# Side-chain replacements in a minibinder against a SnoaL-like protein

The target is a bacterial SnoaL-like domain-containing protein: MSDKNKAILEEANAAIAEGNNEGFLSCCTDDTEWMFVGDKTLKGKEAVRQYMAMTYIEPPKFMVSNLIAEGNFVTALGDITMKDEDGKAAHYSYCDIWRFRDGKIVELRAFVIKT

The starting design is a 71-residue minibinder: MTRRERRREMRRLRRLIARTLRQMPQVARVVAAAIEAGGDHPLFTPREAIRIYDLKLARLRRLEAALAALQ

Predicted structure:
């Protein structure tokens, strides 16, 4: 189960890297939530879709250092580079805790620090 | 660049162009909503939304130019 969830996450993230936001969203439940700790919570697949369409000006470049899977959770550690609203590269270090239900992503709890 | 690499890059660019184009109606709706909300939009100020729209258009132009350069 946990290795299956790790593979699902890898496939979903590969879709984002190719600019295929719908490919990622197909791996999510309709009630999926993205919780940016200390910032905001996006409730539901449509809120996530809107966020991705706006904030992923270009497909983000991310490097996964570690994937740790146990039970219904996959924790991803790494770095991400995104273009900001001024057109400049912005670099972040992240710890993303993904929760799964029946092979679908139901929740991201993200700890993201600008570096 | 080999012919195989060129064809692969052209396919990649065409996919990115198509995907960016499909996103633009939602981006436009967010811009309209942010302007109507007058700064009370939960995610984006009008200024941020307009800047993002312009950056995505600029990216689309760059992708189209890159594709044209390979043809």
């Amino acid at each position: 189960m946990s290795d299956k969830n790790k593979a699902i996450l890898e496939e979903a993230n590969a879709a984002i890297a190719e600019g295929n936001n719908e490919g990622f969203l197909s791996c999510c439940t309709d009630d999926t939530e993205w919780m940016f700790v200390g910032d905001k919570t996006l409730k539901g697949k449509e809120a996530v879709r809107q966020y991705m369409a706006m904030t992923y000006i270009e497909p983000p470049k991310f490097m996964v250092s570690n994937l740790i899977a146990e039970g219904n959770f996959v924790t991803a550690l790494g770095d991400i580079t995104m273009k900001d609203e001024d057109g400049k590269a912005a670099h972040y270090s992240y710890c993303d805790i993904w929760r799964f239900r029946d092979g679908k992503i139901v929740e991201l709890r993200a700890f993201v620090i600008k570096t | 660049m080999t012919r195989r690499e060129r064809r692969r890059e052209m396919r990649r660019l065409r996919r990115l162009i198509a995907r960016t184009l499909r996103q633009m109606p939602q981006v436009a709706r967010v811009v309209a909503a942010a302007i109507e909300a007058g700064g009370d939009h939960p995610l984006f100020t009008p200024r941020e939304a307009i800047r993002i729209y312009d950056l995505k258009l600029a990216r689309l132009r760059r992708l189209e130019a890159a594709l044209a350069a390979l043809q």

The binder meets the target with two helices and their connecting loop. The site centres on the target's hydrophobic Ala53, Met54 and Ile57, bordered by acidic residues including Glu18, Glu46, Glu58 and Glu85. All structures and changes in binding described here are predicted, not measured. Each round starts from the best design so far, called the parent.

## Round 1: L43P

The binder's Leu43, in the loop, rests against the target's Lys40 and Leu42. Set against the parent, L43P is predicted to be far inferior in binding. No reliable pose emerges; proline may distort the loop as well as removing leucine's contacts.

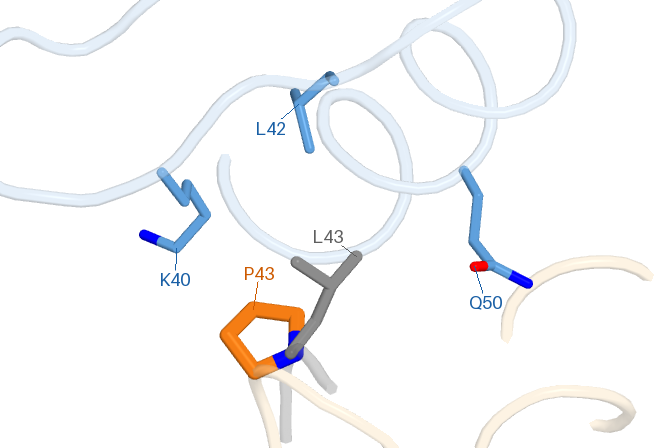
L43P near target Lys40, Leu42 and Gln50, with the old side chain gray, the new one orange and target residues blue. Only one of the repeated predictions is pictured each time, with dashes for its possible hydrogen bonds; only those that persist from model to model count as bonds in the text.

## Round 2: V30T/H41L/L55T

The binder's Val30 touches target Gln50 and Met54, its His41 grazes Gln50, and its Leu55 lies against target Ile57, Glu85 and Gly87. Following these replacements, the target is expected to be bound far worse. The variant cannot be placed confidently. Polar threonines may suit the hydrophobic patch poorly, but no replacement can be blamed individually.

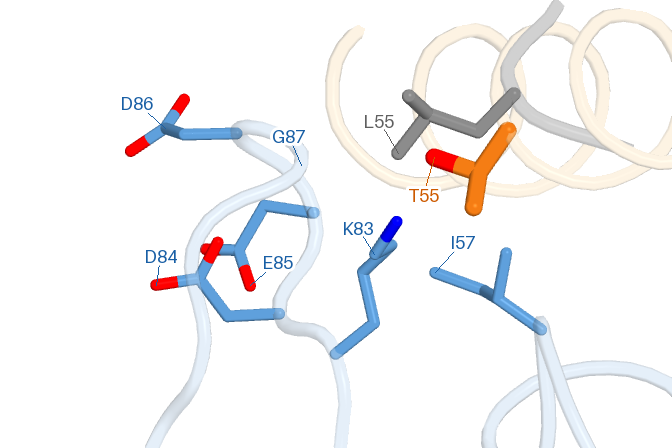
L55T laid onto the parent's pose, near target Ile57, Glu85 and Gly87.

## Round 3: R59Y

Arg59, on the binder's second helix, leans on target Glu58. For predicted binding, R59Y is strongly beneficial, and the variant becomes the parent. Tyrosine keeps that contact and also reaches target Pro59. Aromatic rings pack well against proline, which probably contributes to the gain.

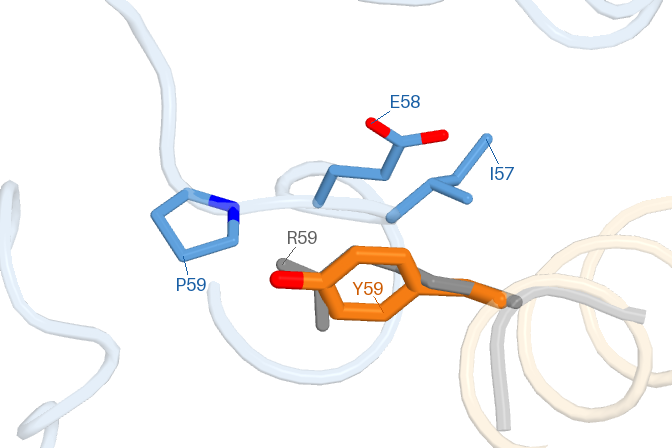
R59Y beside target Ile57, Glu58 and Pro59.

## Round 4: A49L/K56R/Y59F

The binder's Ala49 brushes target Met54, and its Tyr59 covers target Glu58 and Pro59. Its Lys56 hydrogen-bonds to the target backbone at Ala53 and Tyr56 and lies along Ile57. With these replacements, the binder is predicted to bind far less avidly.

The pose shifts. Leucine still only brushes Met54, arginine bonds to the backbone of Ala53 and Met54, and phenylalanine trades Pro59 for Ile57. The binder's Arg19 also leaves target residues 18 to 20. This displacement may explain the loss, though its cause is not isolated.

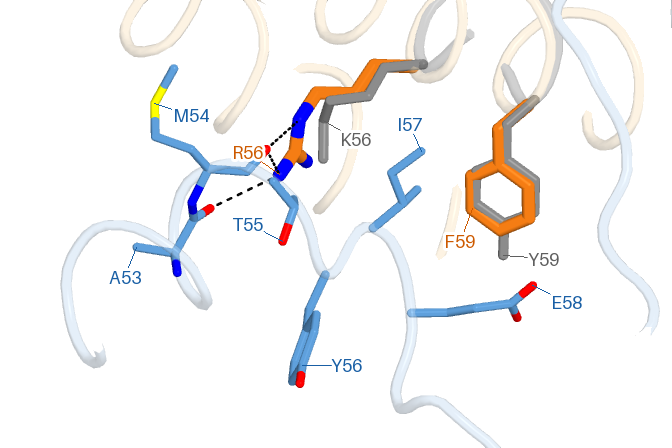
K56R and Y59F near target Ala53 through Glu58, with the parent laid onto the new pose.

## Round 5: Q26R/E48Q/L55E

The binder's Gln26 hydrogen-bonds to target Glu46 and touches Gln50. Its Glu48 sits against the like-charged target Glu85, and its Leu55 against target Ile57, Glu85 and Gly87. Carrying these replacements, the binder is impaired in modelled binding. It adopts a different pose in which none of the new residues makes a lasting contact. Glutamate at position 55 could be repelled by the target's acidic loop, but the effects cannot be separated.

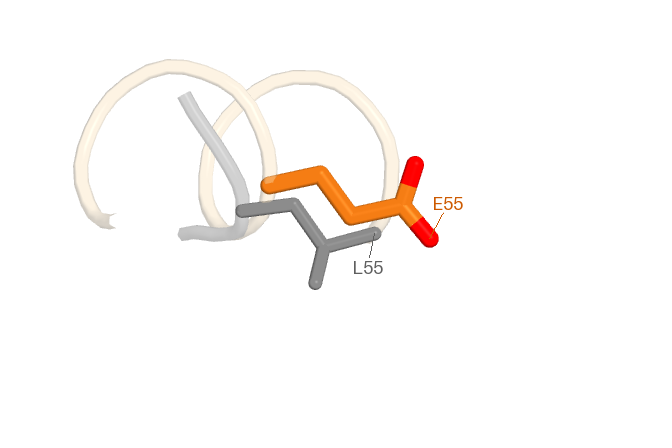
L55E with the parent laid onto the new pose and no target residue close enough to draw.

## Round 6: L55R

Here the binder's Leu55, which contacts target Ile57, Glu85 and Gly87, is replaced alone. Introducing L55R greatly decreases predicted affinity. Arginine touches target Ile57, Lys83 and Glu85 and bonds to the backbone of Asp84, but the binder's Arg19, Val27 and Leu43 lose contacts. In this parent, accommodating the longer side chain seems to loosen the interface elsewhere.

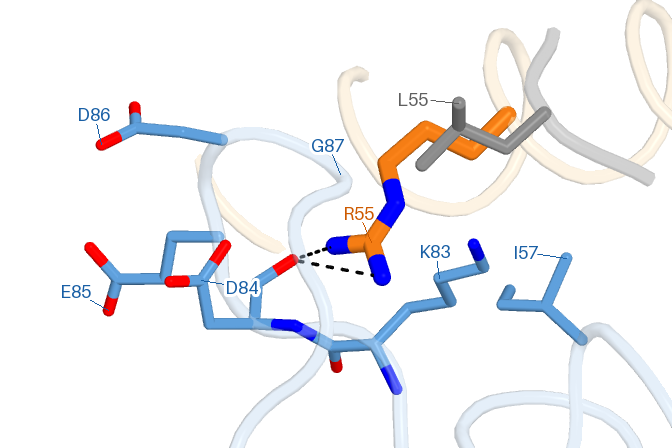
L55R among target Ile57 and Lys83 through Gly87.

## Round 7: R19N/F44W/E48Q

Arg19, on the binder's first helix, bonds to the backbone of target Glu18 and touches Gly19 and Asn20. The binder's Phe44 rests on target Met54 and Thr55, and its Glu48 adjoins target Glu85. Set against the parent, the variant is computed to be superior in binding, and all three replacements are carried forward.

Asparagine preserves arginine's contacts, tryptophan meets target Tyr51 and Met54, and glutamine hydrogen-bonds to Glu85. The binder's Arg15 now forms a salt bridge with target Glu18, which its Leu16 also touches. Relief of charge repulsion and a broader aromatic surface may both help, though the credit belongs to the set.

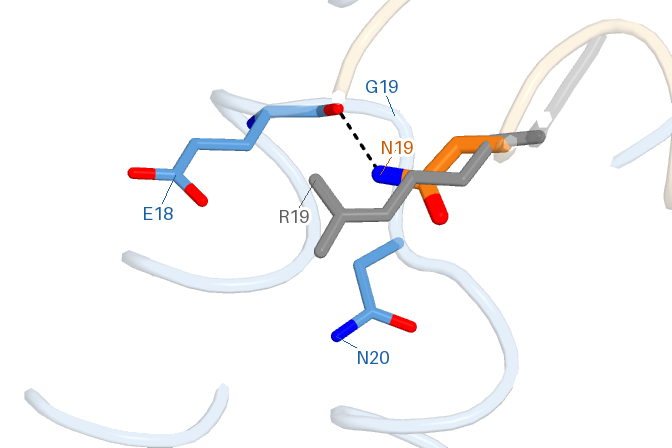
R19N beside target Glu18, Gly19 and Asn20.

## Round 8: V30L/L43A/R51G

The binder's Val30 contacts target Gln50 and Met54, while its Leu43 and Arg51 touch target Lys40 and Glu85 respectively. Following these replacements, the target is expected to be bound worse than by the parent. Leucine keeps valine's contacts, but alanine and glycine make no steady ones, and the binder's Trp44 loses target Tyr51. Reduced packing is a likely cause, and glycine may also weaken the helix.

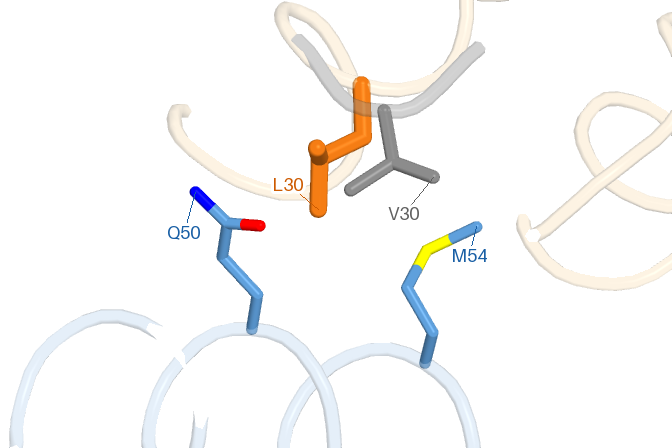
V30L beside target Gln50 and Met54.

## Round 9: L57A

Leu57, on the binder's second helix, has no consistent contact with the target. For predicted binding, L57A is about neutral, and the parent stays. Alanine makes no contact either, suggesting that the position contributes little to the interface.

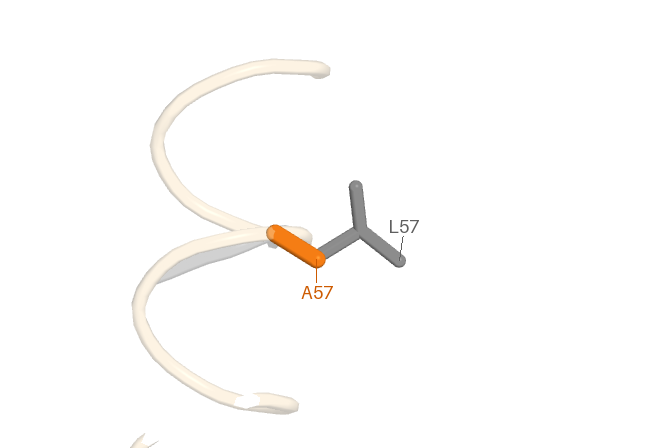
L57A, with no target residue near enough to draw.

## Round 10: K56I

The binder's Lys56 bonds to the backbone of target Ala53 and Tyr56 while lying against Ile57. With K56I, the binder is expected to bind far less avidly. No dependable pose is found. Isoleucine lacks lysine's reach and its amino group, so the missing hydrogen bonds probably matter.

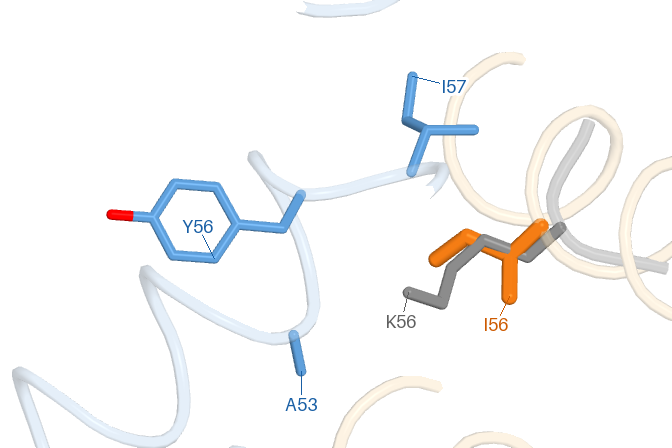
K56I laid onto the parent's pose, near target Ala53, Tyr56 and Ile57.

## Round 11: N19T/Q26D/W44Y

The binder's Asn19 bonds to the backbone of target Glu18, its Gln26 bonds to target Glu46, and its Trp44 covers target Tyr51 and Met54. Carrying these replacements, the binder is essentially unchanged in modelled binding, so they are not kept.

Threonine bonds to the backbone of target Gly19, aspartate touches target Arg49 but approaches the like-charged Glu22 and Glu46, and tyrosine retains only Met54. A new salt bridge from binder Arg22 to target Glu22 may offset the one lost between binder Arg15 and target Glu18.

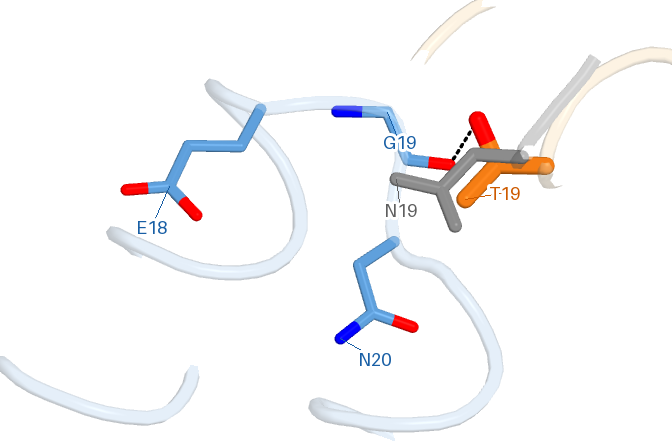
N19T beside target Glu18, Gly19 and Asn20.

## Round 12: Q23S

The binder's Gln23 hydrogen-bonds to the backbone of target Gly19. Introducing Q23S leaves predicted affinity about the same, and the parent is retained. Serine touches target Ala53 instead, so the original bond appears replaceable.

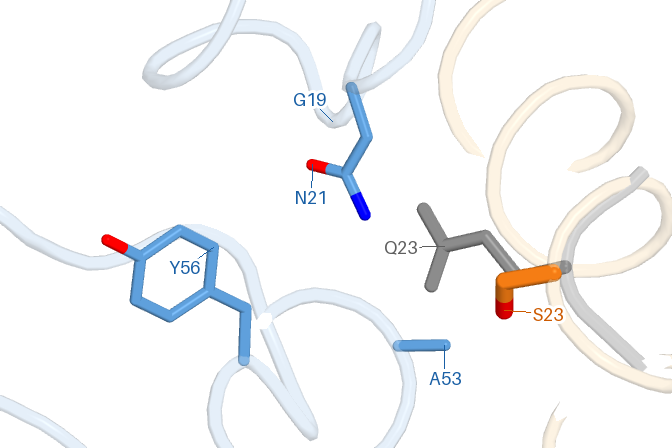
Q23S near target Gly19, Asn21, Ala53 and Tyr56.

## Round 13: N19D/Q26I/L55R

The binder's Asn19 and Gln26 bond to the target's Glu18 backbone and Glu46 respectively, and its Leu55 touches target Ile57, Glu85 and Gly87. Against the parent, the variant's computed binding is practically indistinguishable, and it is not adopted.

Aspartate loses the backbone bond, isoleucine lies on target Arg49, Gln50 and Ala53, and arginine meets target Ile57, Glu85 and Asp86. The binder's Arg29 gains a salt bridge to target Glu46. L55R alone is costly in round 6, so either the accompanying replacements compensate or this parent accommodates it better.

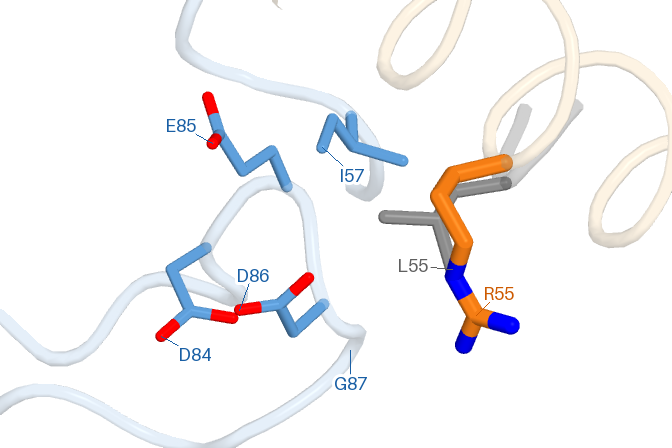
L55R near target Ile57 and Asp84 through Gly87.

## Round 14: N19D/T45S/L57Q

The binder's Asn19 contacts target Glu18, Gly19 and Asn20, whereas its Thr45 and Leu57 have no regular partner there. Following these replacements, the target is expected to be bound about as well as by the parent, which stays. Aspartate touches only Gly19, and serine and glutamine remain unengaged. Contacts around target Glu18 are lost at little apparent cost, suggesting a tolerant edge.

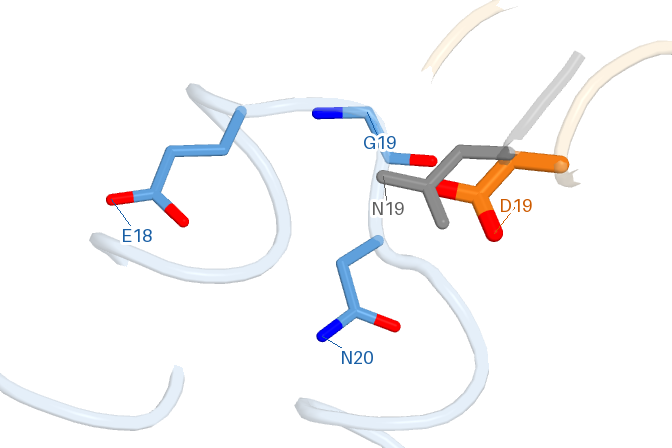
N19D beside target Glu18, Gly19 and Asn20.

## Round 15: K56L

The binder's Lys56 lies along target Ile57 and bonds to the backbone of Ala53 and Tyr56. For predicted binding, K56L is severely detrimental. The variant has no well-defined pose. Leucine favors helices, so the loss of the polar tip explains this and K56I better than helix destabilization does.

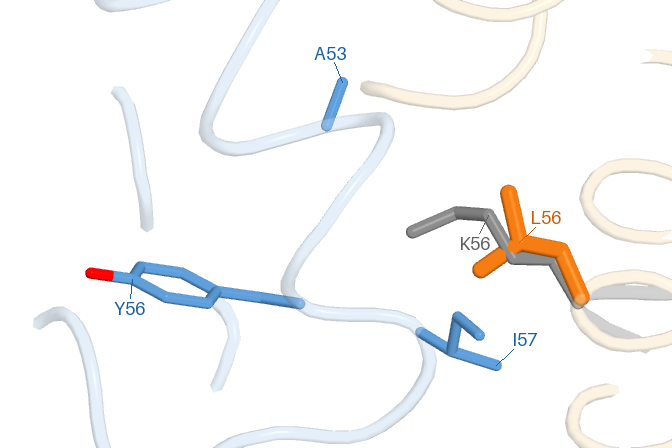
K56L laid onto the parent's pose, near target Ala53, Tyr56 and Ile57.

## Round 16: N19Y/Q26H/V27F

The binder's Asn19 and Gln26 bond to the target's Glu18 backbone and Glu46, and its Val27 sits on target Ala53 and Met54. With these replacements, the binder is predicted to bind far less avidly. Tyrosine bonds to target Asn20, histidine touches target Arg49, and phenylalanine keeps valine's partners. The contacts do not explain so large a loss; crowding at position 27 is one possibility.

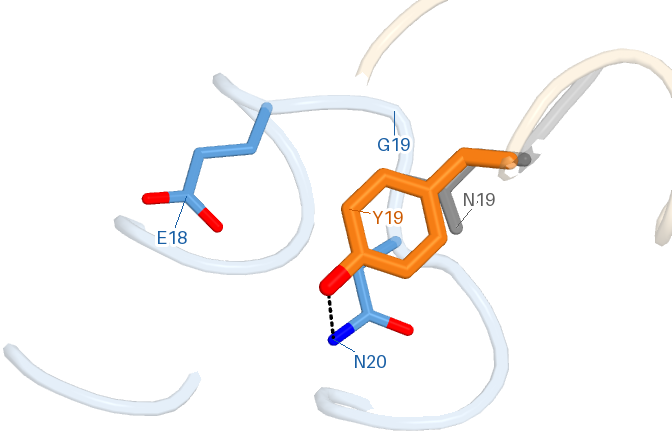
N19Y beside target Glu18, Gly19 and Asn20.

## Round 17: R51T

The binder's Arg51 rests against target Glu85. Carrying R51T, the binder is about unchanged in predicted binding, and the parent stays. Threonine only grazes Glu85, but the binder's Ile52 now touches it, perhaps compensating.

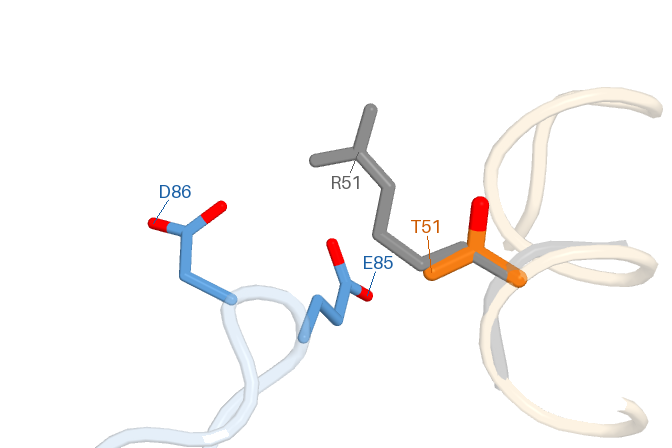
R51T near target Glu85 and Asp86.

## What the target asks of a binder

The best design is the round 7 variant, carrying R19N/F44W/E48Q/R59Y and predicted to bind far better than the start: MTRRERRREMRRLRRLIANTLRQMPQVARVVAAAIEAGGDHPLWTPRQAIRIYDLKLAYLRRLEAALAALQ

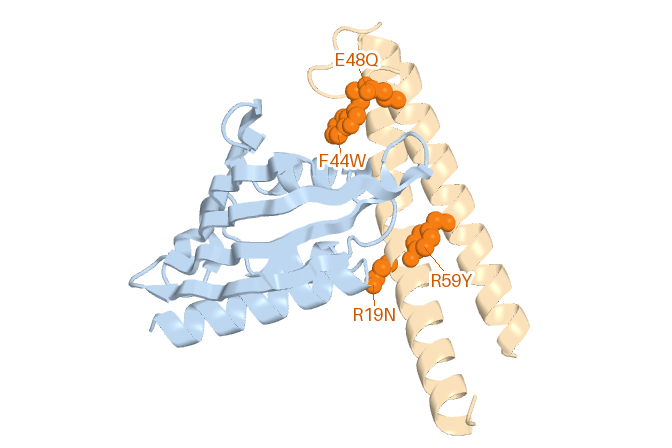
The final complex, with the target pale blue, the binder pale orange and side chains that differ from the start as orange spheres.

The predictions most clearly favor lysine at binder position 56, bonding to the target backbone, and tyrosine at 59, against target Glu58 and Pro59. Around the target's Met54 and Ile57, the best design presents aliphatic Val27, Val30, Ile52 and Leu55, although Ile52 is never varied. The binder's Asn19, Trp44 and Gln48 are favored as a group, supplying neutral hydrogen-bonding side chains at the acidic rim and a large ring on the hydrophobic patch.

Binder positions 19, 23, 26, 51 and 57 tolerate some replacements. The predictions argue against aliphatic residues at 56 and proline at 43, and charge at 55 is risky, depending on the surrounding sequence. Polar residues at 30 and bulky ones at 27 also deserve caution, though they appear only in combination with other replacements.